# Shaping a nanobody against a probable aspartate racemase

The nanobody studied here covers two helical stretches and an adjoining loop on its target, a probable aspartate racemase from Alphaproteobacteria. This surface mixes small and medium hydrophobic side chains with polar and charged ones. All structures, and all gains, losses and ties in binding, are computed estimates rather than measurements.

Target sequence: MPGLRRIGILGGMGVEATLELMKRVHAATPAEDDQDHVPMFVDMNPQVPSRIRHVIEKTGPDPGPVLAQMAARLELAGAQVLAMPCNTAHLYATQIEDAVGISLLNMPKLACAQAAQGMKRGGIVGILASPATNSSGLFGNFLARHEVQSAFPENEDGILASIRRIKKSGPTQTDITLLEREAASLVRRGAERVIIGCSEFSLVSERIRCPVPILDTLDVLVSEIVSFSGVRTKSPA

Starting nanobody: QLQLVESGGGLVQAGGSMRLSCAASRNFDILFMGWHRQAPGKQRELVAKIFKDLALYADSVKGRFTISRDNTKNTVYLQMNSLKVEDTAVYYCAAKEEGKSPLYWGQGTQVTVSS

Predicted structure:
Amino acid sequence: MPGLRRIGILGGMGVEATLELMKRVHAATPAEDDQDHVPMFVDMNPQVPSRIRHVIEKTGPDPGPVLAQMAARLELAGAQVLAMPCNTAHLYATQIEDAVGISLLNMPKLACAQAAQGMKRGGIVGILASPATNSSGLFGNFLARHEVQSAFPENEDGILASIRRIKKSGPTQTDITLLEREAASLVRRGAERVIIGCSEFSLVSERIRCPVPILDTLDVLVSEIVSFSGVRTKSPA
Amino acid sequence: QLQLVESGGGLVQAGGSMRLSCAASRNFDILFMGWHRQAPGKQRELVAKIFKDLALYADSVKGRFTISRDNTKNTVYLQMNSLKVEDTAVYYCAAKEEGKSPLYWGQGTQVTVSS
Repeated sequence: MPGLRRIGILGGMGVEATLELMKRVHAATPAEDDQDHVPMFVDMNPQVPSRIRHVIEKTGPDPGPVLAQMAARLELAGAQVLAMPCNTAHLYATQIEDAVGISLLNMPKLACAQAAQGMKRGGIVGILASPATNSSGLFGNFLARHEVQSAFPENEDGILASIRRIKKSGPTQTDITLLEREAASLVRRGAERVIIGCSEFSLVSERIRCPVPILDTLDVLVSEIVSFSGVRTKSPA
Repeated sequence: QLQLVESGGGLVQAGGSMRLSCAASRNFDILFMGWHRQAPGKQRELVAKIFKDLALYADSVKGRFTISRDNTKNTVYLQMNSLKVEDTAVYYCAAKEEGKSPLYWGQGTQVTVSS
């Protein structure tokens, strides 16, 4: 009988977001006993160099080699696919993929494909994410493959401050209020859908009110992990 | 088209040593090469790989197996020392080509460790 397939998690970027991924995978798994849950290897490594400093400030150590080594160790431990609950870290996806023979479930790529479903050419998706993902083109490039445009918050300082607060002290109503305001602004600028593209914001994504459909990249990753592992979907009442 | 040719397998007594070789047919952009094994009734597992200047090992073989590379021949070697009966498996050479997701695989070579 084939067992469940094993997931390797490149974690620590941040720690709370990694814990949230694990919690949501657990919650999404219909299980009668412990052995029905998704087997995971987790590299909880908060020592990965700052992605924002490396991408935006062009300083500090390169995160890529550290991520590649984490990936290679997870593979050797027996991981059959990799998952990484940090959108910005996917700027290093090529370095990660080059280091291993297993696949990386590319969270922002998968989320952009899902958000673009049924959209007209030239439609706009609003992105609540780190300014590093805007300046680097992470989401914009994936959306462009579907002939869809991206729009980012003009309040970059507010977004960065919220990310820092959440990493430091966890999310509060202040963060929810900010994200709702920025989502509304994106909609006024023509966004037909909004992606939650920061794993720190995923911690509150279910509480964000938005006048258009909202898609959390973390939920997309959860779905891919559960599907890959071979957990049978149940329809519990 | 990349081809991988393993050699060096066979029968060996427990505690003995054996060296496997894997020659690649080309010297173009190979990102890494490595060795997997598959014991009867088990899943194929990665045991060692060489990526850039890093040699990496599964815990089950650390200290006993050594992977090395001859860059001039696109050949990797697996030196297997202190062999145990549980090392009995078909050993497969694998390579990762730049720009391609699936690994390229050799045909495999049987290693049998007798007690």

Residues are numbered sequentially along each chain, not by an antibody scheme. Each variant is built on the best design so far, called the current lead, and compared with it. The starting nanobody is the first lead.

## 1. Phe51Ile and Leu56Tyr

In the binder's CDR2, Phe51 rests against target Asp98 and Ala99, and Leu56 against target Ala72 and Leu76. Is the Phe51Ile/Leu56Tyr variant predicted to bind less or more avidly than the current lead?

Result: Far less avidly, so the lead stays. The variant has no reliable modelled placement on the target. A branched isoleucine or a bulky tyrosine may fit poorly, but their effects cannot be separated.

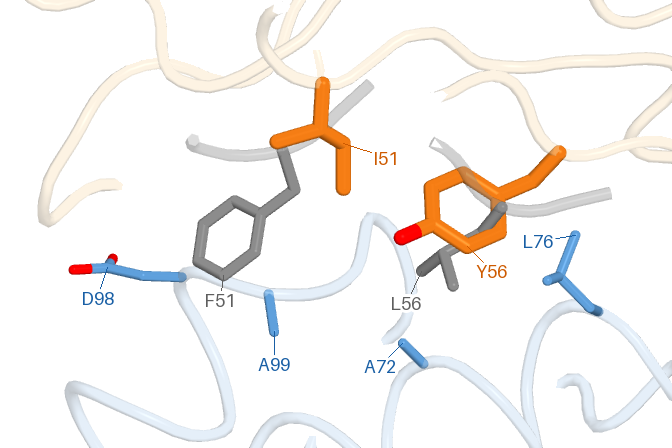
Phe51Ile and Leu56Tyr, with old side chains in gray, new ones in orange, and target Ala72, Leu76, Asp98 and Ala99 in blue. Dashes in these pictures mark polar contacts in a single prediction; the discussion ignores those that don't recur across predictions.

## 2. Leu31Val and Ser101Lys

Binder Leu31, in CDR1, lies against target Asp98, while Ser101, in CDR3, has no consistent partner. Evaluate Leu31Val with Ser101Lys: is the predicted binder better, worse or equivalent?

Result: Equivalent, and neither mutation is kept. Val31 still meets target Asp98, and Lys101 grazes target Glu97. Binder Gly99 gains a backbone hydrogen bond to target Asp98, but binder Glu98 brings a like charge near that same residue, so the effects may cancel.

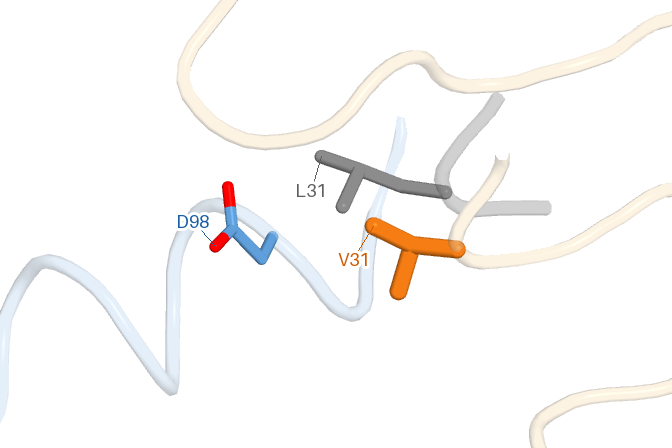
Leu31Val beside target Asp98.

## 3. Phe51Lys and Leu54Tyr

In CDR2, binder Phe51 contacts target Asp98 and Ala99, and binder Leu54 leans on target Gln69. What is the expected affinity change for the Phe51Lys/Leu54Tyr variant?

Result: A large decrease, leaving the lead unchanged. No dependable bound arrangement emerges. Lysine might seem suited to a nearby aspartate, but burying a charge is costly unless it is well paired. The larger tyrosine could also be responsible.

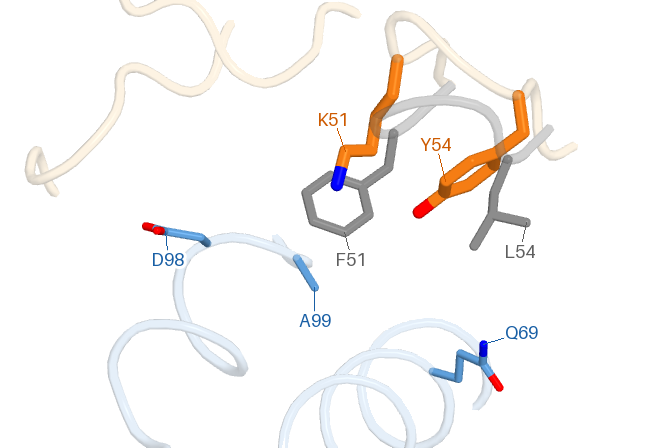
Phe51Lys and Leu54Tyr with target Gln69, Asp98 and Ala99.

## 4. Phe51His and Ala58Phe

Binder Phe51 sits on target Asp98 and Ala99, while Ala58, further along CDR2, only brushes target Leu76. Is the Phe51His/Ala58Phe variant predicted to be worse at binding than the current lead?

Result: Yes, far worse, and it is set aside. Its position on the target is uncertain. Histidine may be too polar for position 51, phenylalanine may be too large for position 58, or both.

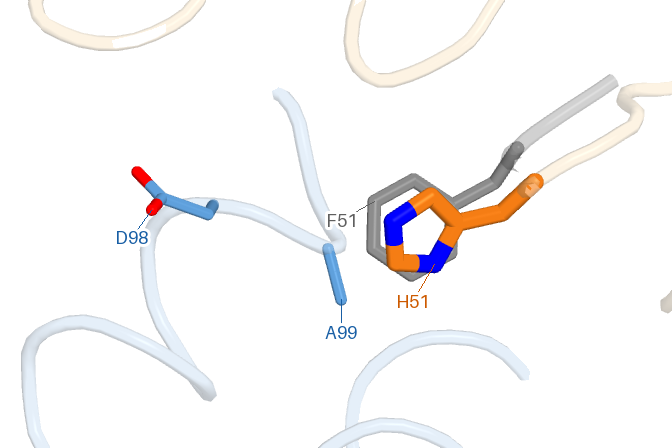
Phe51His beside target Asp98 and Ala99.

## 5. Phe51Leu and Ser101Lys

The ring of binder Phe51 meets target Asp98 and Ala99, whereas binder Ser101 makes no lasting contact. Is the Phe51Leu/Ser101Lys variant predicted to strengthen or weaken binding?

Result: Predicted to strengthen it, and this variant becomes the current lead. Leu51 rests on target Ala99 but no longer on Asp98. Binder Lys101 lies near target Lys109, a pairing of like charges that does not explain a gain. A smaller hydrophobic side chain may suit position 51, although neither mutation is tested alone.

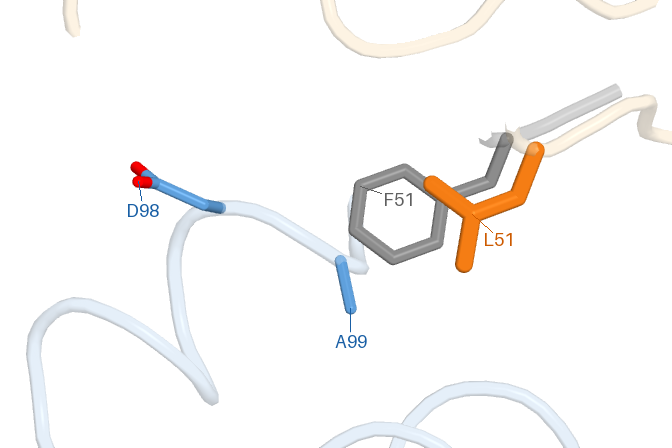
Phe51Leu beside target Asp98 and Ala99.

## 6. Tyr57Ile and Ala58Trp

The binder's CDR2 neighbours Tyr57 and Ala58 each make only glancing contact with target Leu76. Would you expect the Tyr57Ile/Ala58Trp variant to bind less or more avidly than the current lead?

Result: Far less avidly in the prediction, so both mutations are dropped. The complex cannot be modelled with confidence. As in variant 4, a large aromatic replaces Ala58, which suggests crowding, though each case includes another mutation.

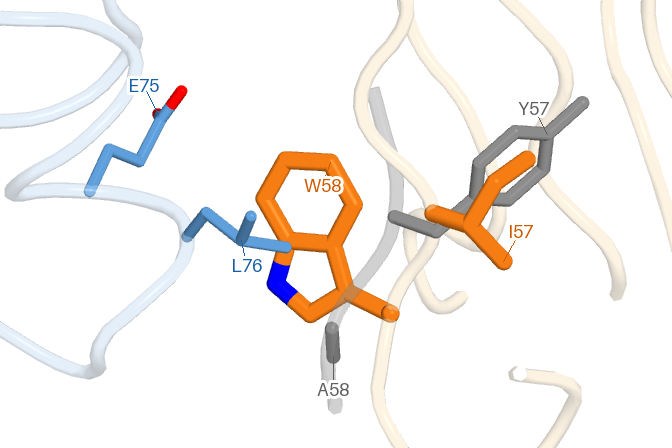
Tyr57Ile and Ala58Trp with target Glu75 and Leu76.

## 7. Phe28Ser and Glu98Lys

Neither binder Phe28, in CDR1, nor binder Glu98, in CDR3, touches the target consistently. Evaluate Phe28Ser with Glu98Lys: is predicted binding better, worse or equivalent?

Result: Equivalent, and the lead stands. Neither new side chain engages the target, which may be why removing a ring and reversing a charge have so little net effect.

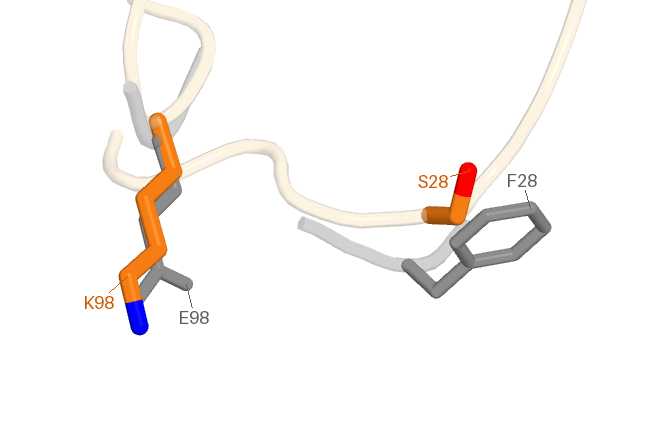
Phe28Ser and Glu98Lys, with no target residue close enough to be drawn.

## 8. Leu31Val

Binder Leu31 contacts target Asp98 from CDR1, and valine would shorten it by one carbon. What affinity change is expected for Leu31Val alone?

Result: None to speak of, so Leu31 stays. Val31 preserves the contact. As in variant 2, target Asp98 gains a backbone hydrogen bond from binder Gly99 and an unfavorable neighbour in binder Glu98. Either aliphatic side chain appears adequate here.

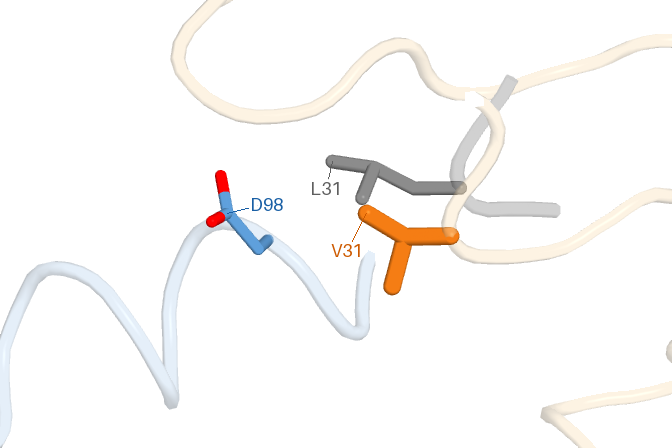
Leu31Val next to target Asp98.

## 9. Glu98Arg

Binder Glu98 is an acidic CDR3 residue with no regular target contact in the current lead. Is the Glu98Arg variant predicted to be worse at binding?

Result: Yes, it is worse, and Glu98 is retained. Arginine finds no stable partner either, so the contacts do not explain the loss. Charge reversal alone is a doubtful reason, since lysine here is tolerated alongside Phe28Ser.

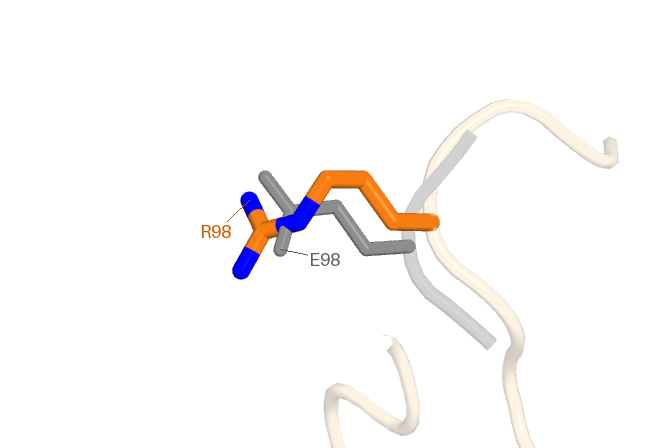
Glu98Arg, with no target residue near enough to show.

## 10. Leu56Val

Binder Leu56, in CDR2, nestles against Ala72 and Leu76 on a target helix. Is Leu56Val predicted to strengthen or weaken binding?

Result: Predicted to weaken it greatly, so the lead keeps Leu56. No convincing binding position is found. Valine is hydrophobic too, but it is shorter and branches closer to the backbone, so it probably cannot fill the same space. Variant 1, with tyrosine here, is also consistent with a need for leucine's shape.

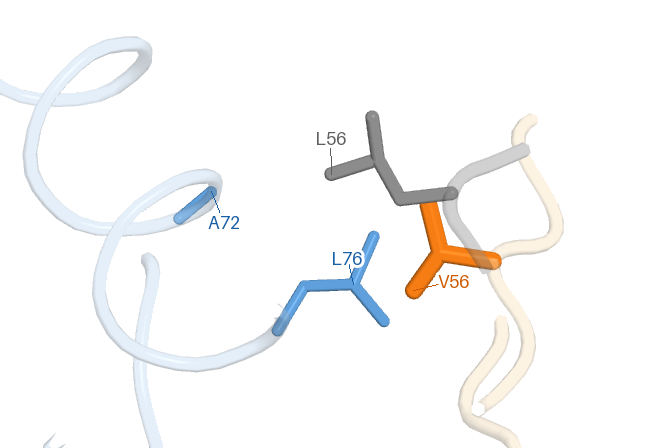
Leu56Val with target Ala72 and Leu76.

## 11. Tyr57Leu and Lys101Gln

Binder Tyr57, in CDR2, skims target Leu76, and binder Lys101, in CDR3, sits near the similarly charged target Lys109. Is the Tyr57Leu/Lys101Gln variant computed to bind less or more avidly than the current lead?

Result: Less avidly, and neither mutation is carried forward. Leu57 still skims target Leu76, while Gln101 lightly meets target Glu97. Removing a repulsion would ordinarily help, so these contacts leave the decline unexplained, and either mutation could be the cause.

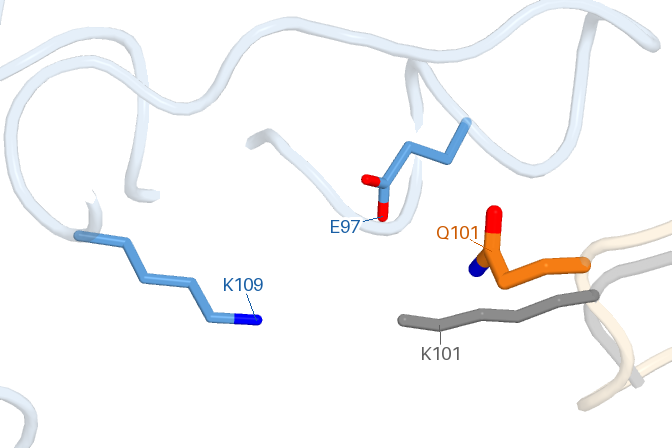
Lys101Gln with target Glu97 and Lys109.

## 12. Phe32Trp

In the current lead, binder Phe32 of CDR1 lies against target Ala99 and Val100, where a helix gives way to a loop. Evaluate Phe32Trp: is the predicted binder better, worse or equivalent?

Result: Better, and it becomes the current lead. Trp32 stays against target Ala99 and forms a hydrogen bond to the backbone of target Asp98. Binder Leu51 now reaches target Gln69, and binder Lys96 settles against target Asp98 with a salt bridge. In exchange, Lys96 loses its hydrogen bond to the backbone of target Val100, and binder Leu103 leaves target Gly101.

Tryptophan offers a ring NH donor that phenylalanine lacks. Its hydrogen bond and the rearranged contacts plausibly outweigh what is lost.

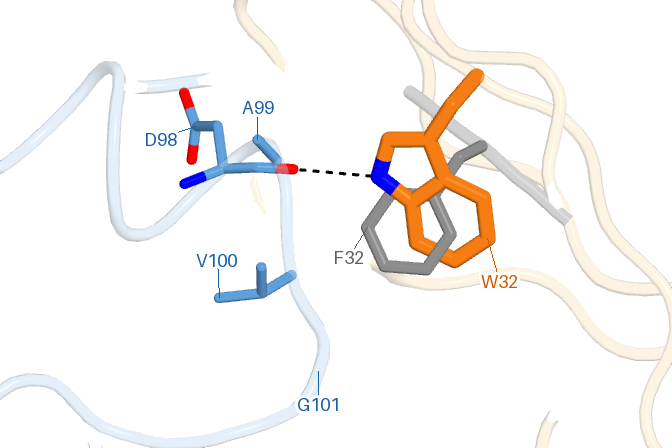
Phe32Trp with target Asp98, Ala99, Val100 and Gly101.

## 13. Pro102Asp and Leu103Val

In the current lead, neither Pro102 nor Leu103 of the binder's CDR3 holds a persistent target contact. What is the expected affinity change for the Pro102Asp/Leu103Val variant?

Result: An increase, and both mutations join the current lead. Neither new residue contacts the target steadily, so direct interactions do not account for the gain. A change in loop shape or overall charge is possible, but neither mutation can be credited separately.

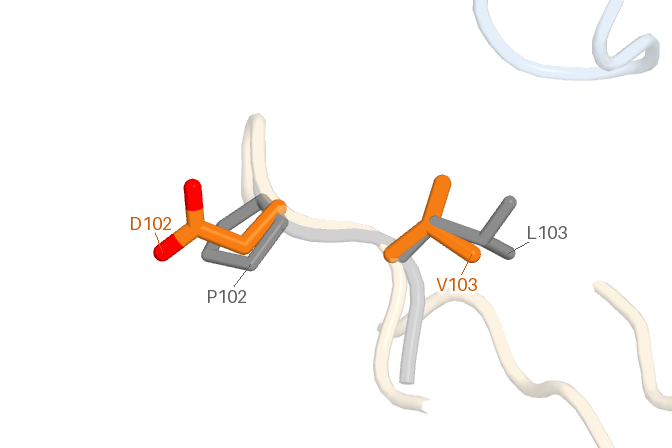
Pro102Asp and Leu103Val, with no target residue close enough to appear.

## 14. Tyr57Glu and Ala58Leu

Binder Tyr57 and Ala58, in CDR2, both lie just within reach of target Leu76. Is the Tyr57Glu/Ala58Leu variant predicted to be worse at binding than the current lead?

Result: No, it is equivalent, and the lead is unchanged. Glu57 keeps a faint contact with target Leu76, Leu58 presses more fully against it, and binder Leu51 adds a contact with target Ala68. Position 58 seems to have room for leucine, but the extra contact brings this pair no net predicted benefit.

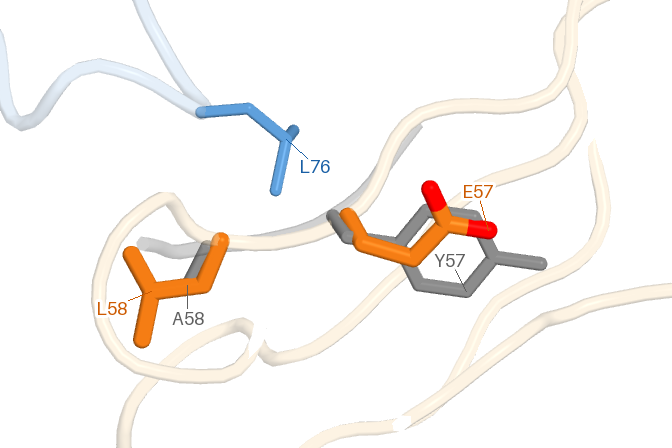
Tyr57Glu and Ala58Leu beside target Leu76.

## The best design

Variant 13 is the best overall, carrying Phe32Trp, Phe51Leu, Ser101Lys, Pro102Asp and Leu103Val. It is predicted to bind far better than the starting nanobody, and its interface is modelled with confidence.

Final sequence: QLQLVESGGGLVQAGGSMRLSCAASRNFDILWMGWHRQAPGKQRELVAKILKDLALYADSVKGRFTISRDNTKNTVYLQMNSLKVEDTAVYYCAAKEEGKKDVYWGQGTQVTVSS

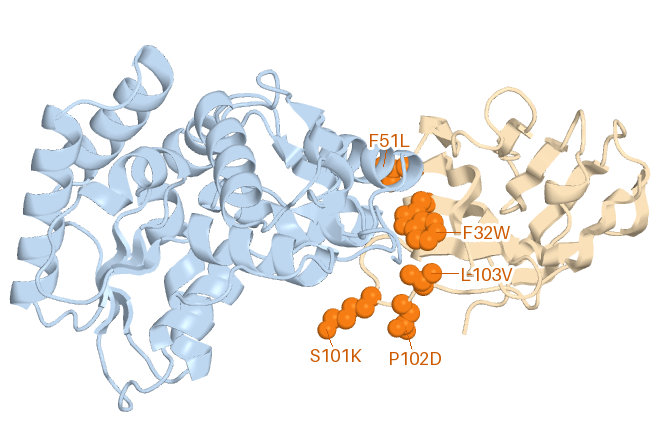
The whole final complex, with the target in pale blue, the binder in pale orange and side chains that differ from the start as orange spheres.

## What this target wants from a binder

The predictions favor a set of leucines against the target's helices. Binder Leu56 covers target Ala72, Arg73 and Leu76, while binder Leu51 spans target Gln69 and Ala99. Binder Leu54 also meets target Gln69, and framework Leu46 meets target Glu75 and Leu76.

Around target Asp98 and Ala99, they favor an aromatic hydrogen-bond donor, tryptophan, at binder position 32, with leucine or valine at 31. Two binder lysines, neither of them varied, complement the target's acids. Lys49 pairs with target Glu75 and hydrogen-bonds to the backbone of target Ala99, while Lys96 pairs with target Asp98. Binder Asp102 and Val103 are favored together, for reasons the contacts do not reveal.

The clearest mutations to avoid, each predicted to weaken binding alone, are Leu56Val and, less severely, Glu98Arg. Isoleucine, lysine or histidine at binder position 51, tyrosine at 54 or 56, isoleucine at 57 and large aromatics at 58 all appear in variants with large predicted losses, and Tyr57Leu with Lys101Gln gives a smaller one. These deserve caution, although each is tested only as part of a pair.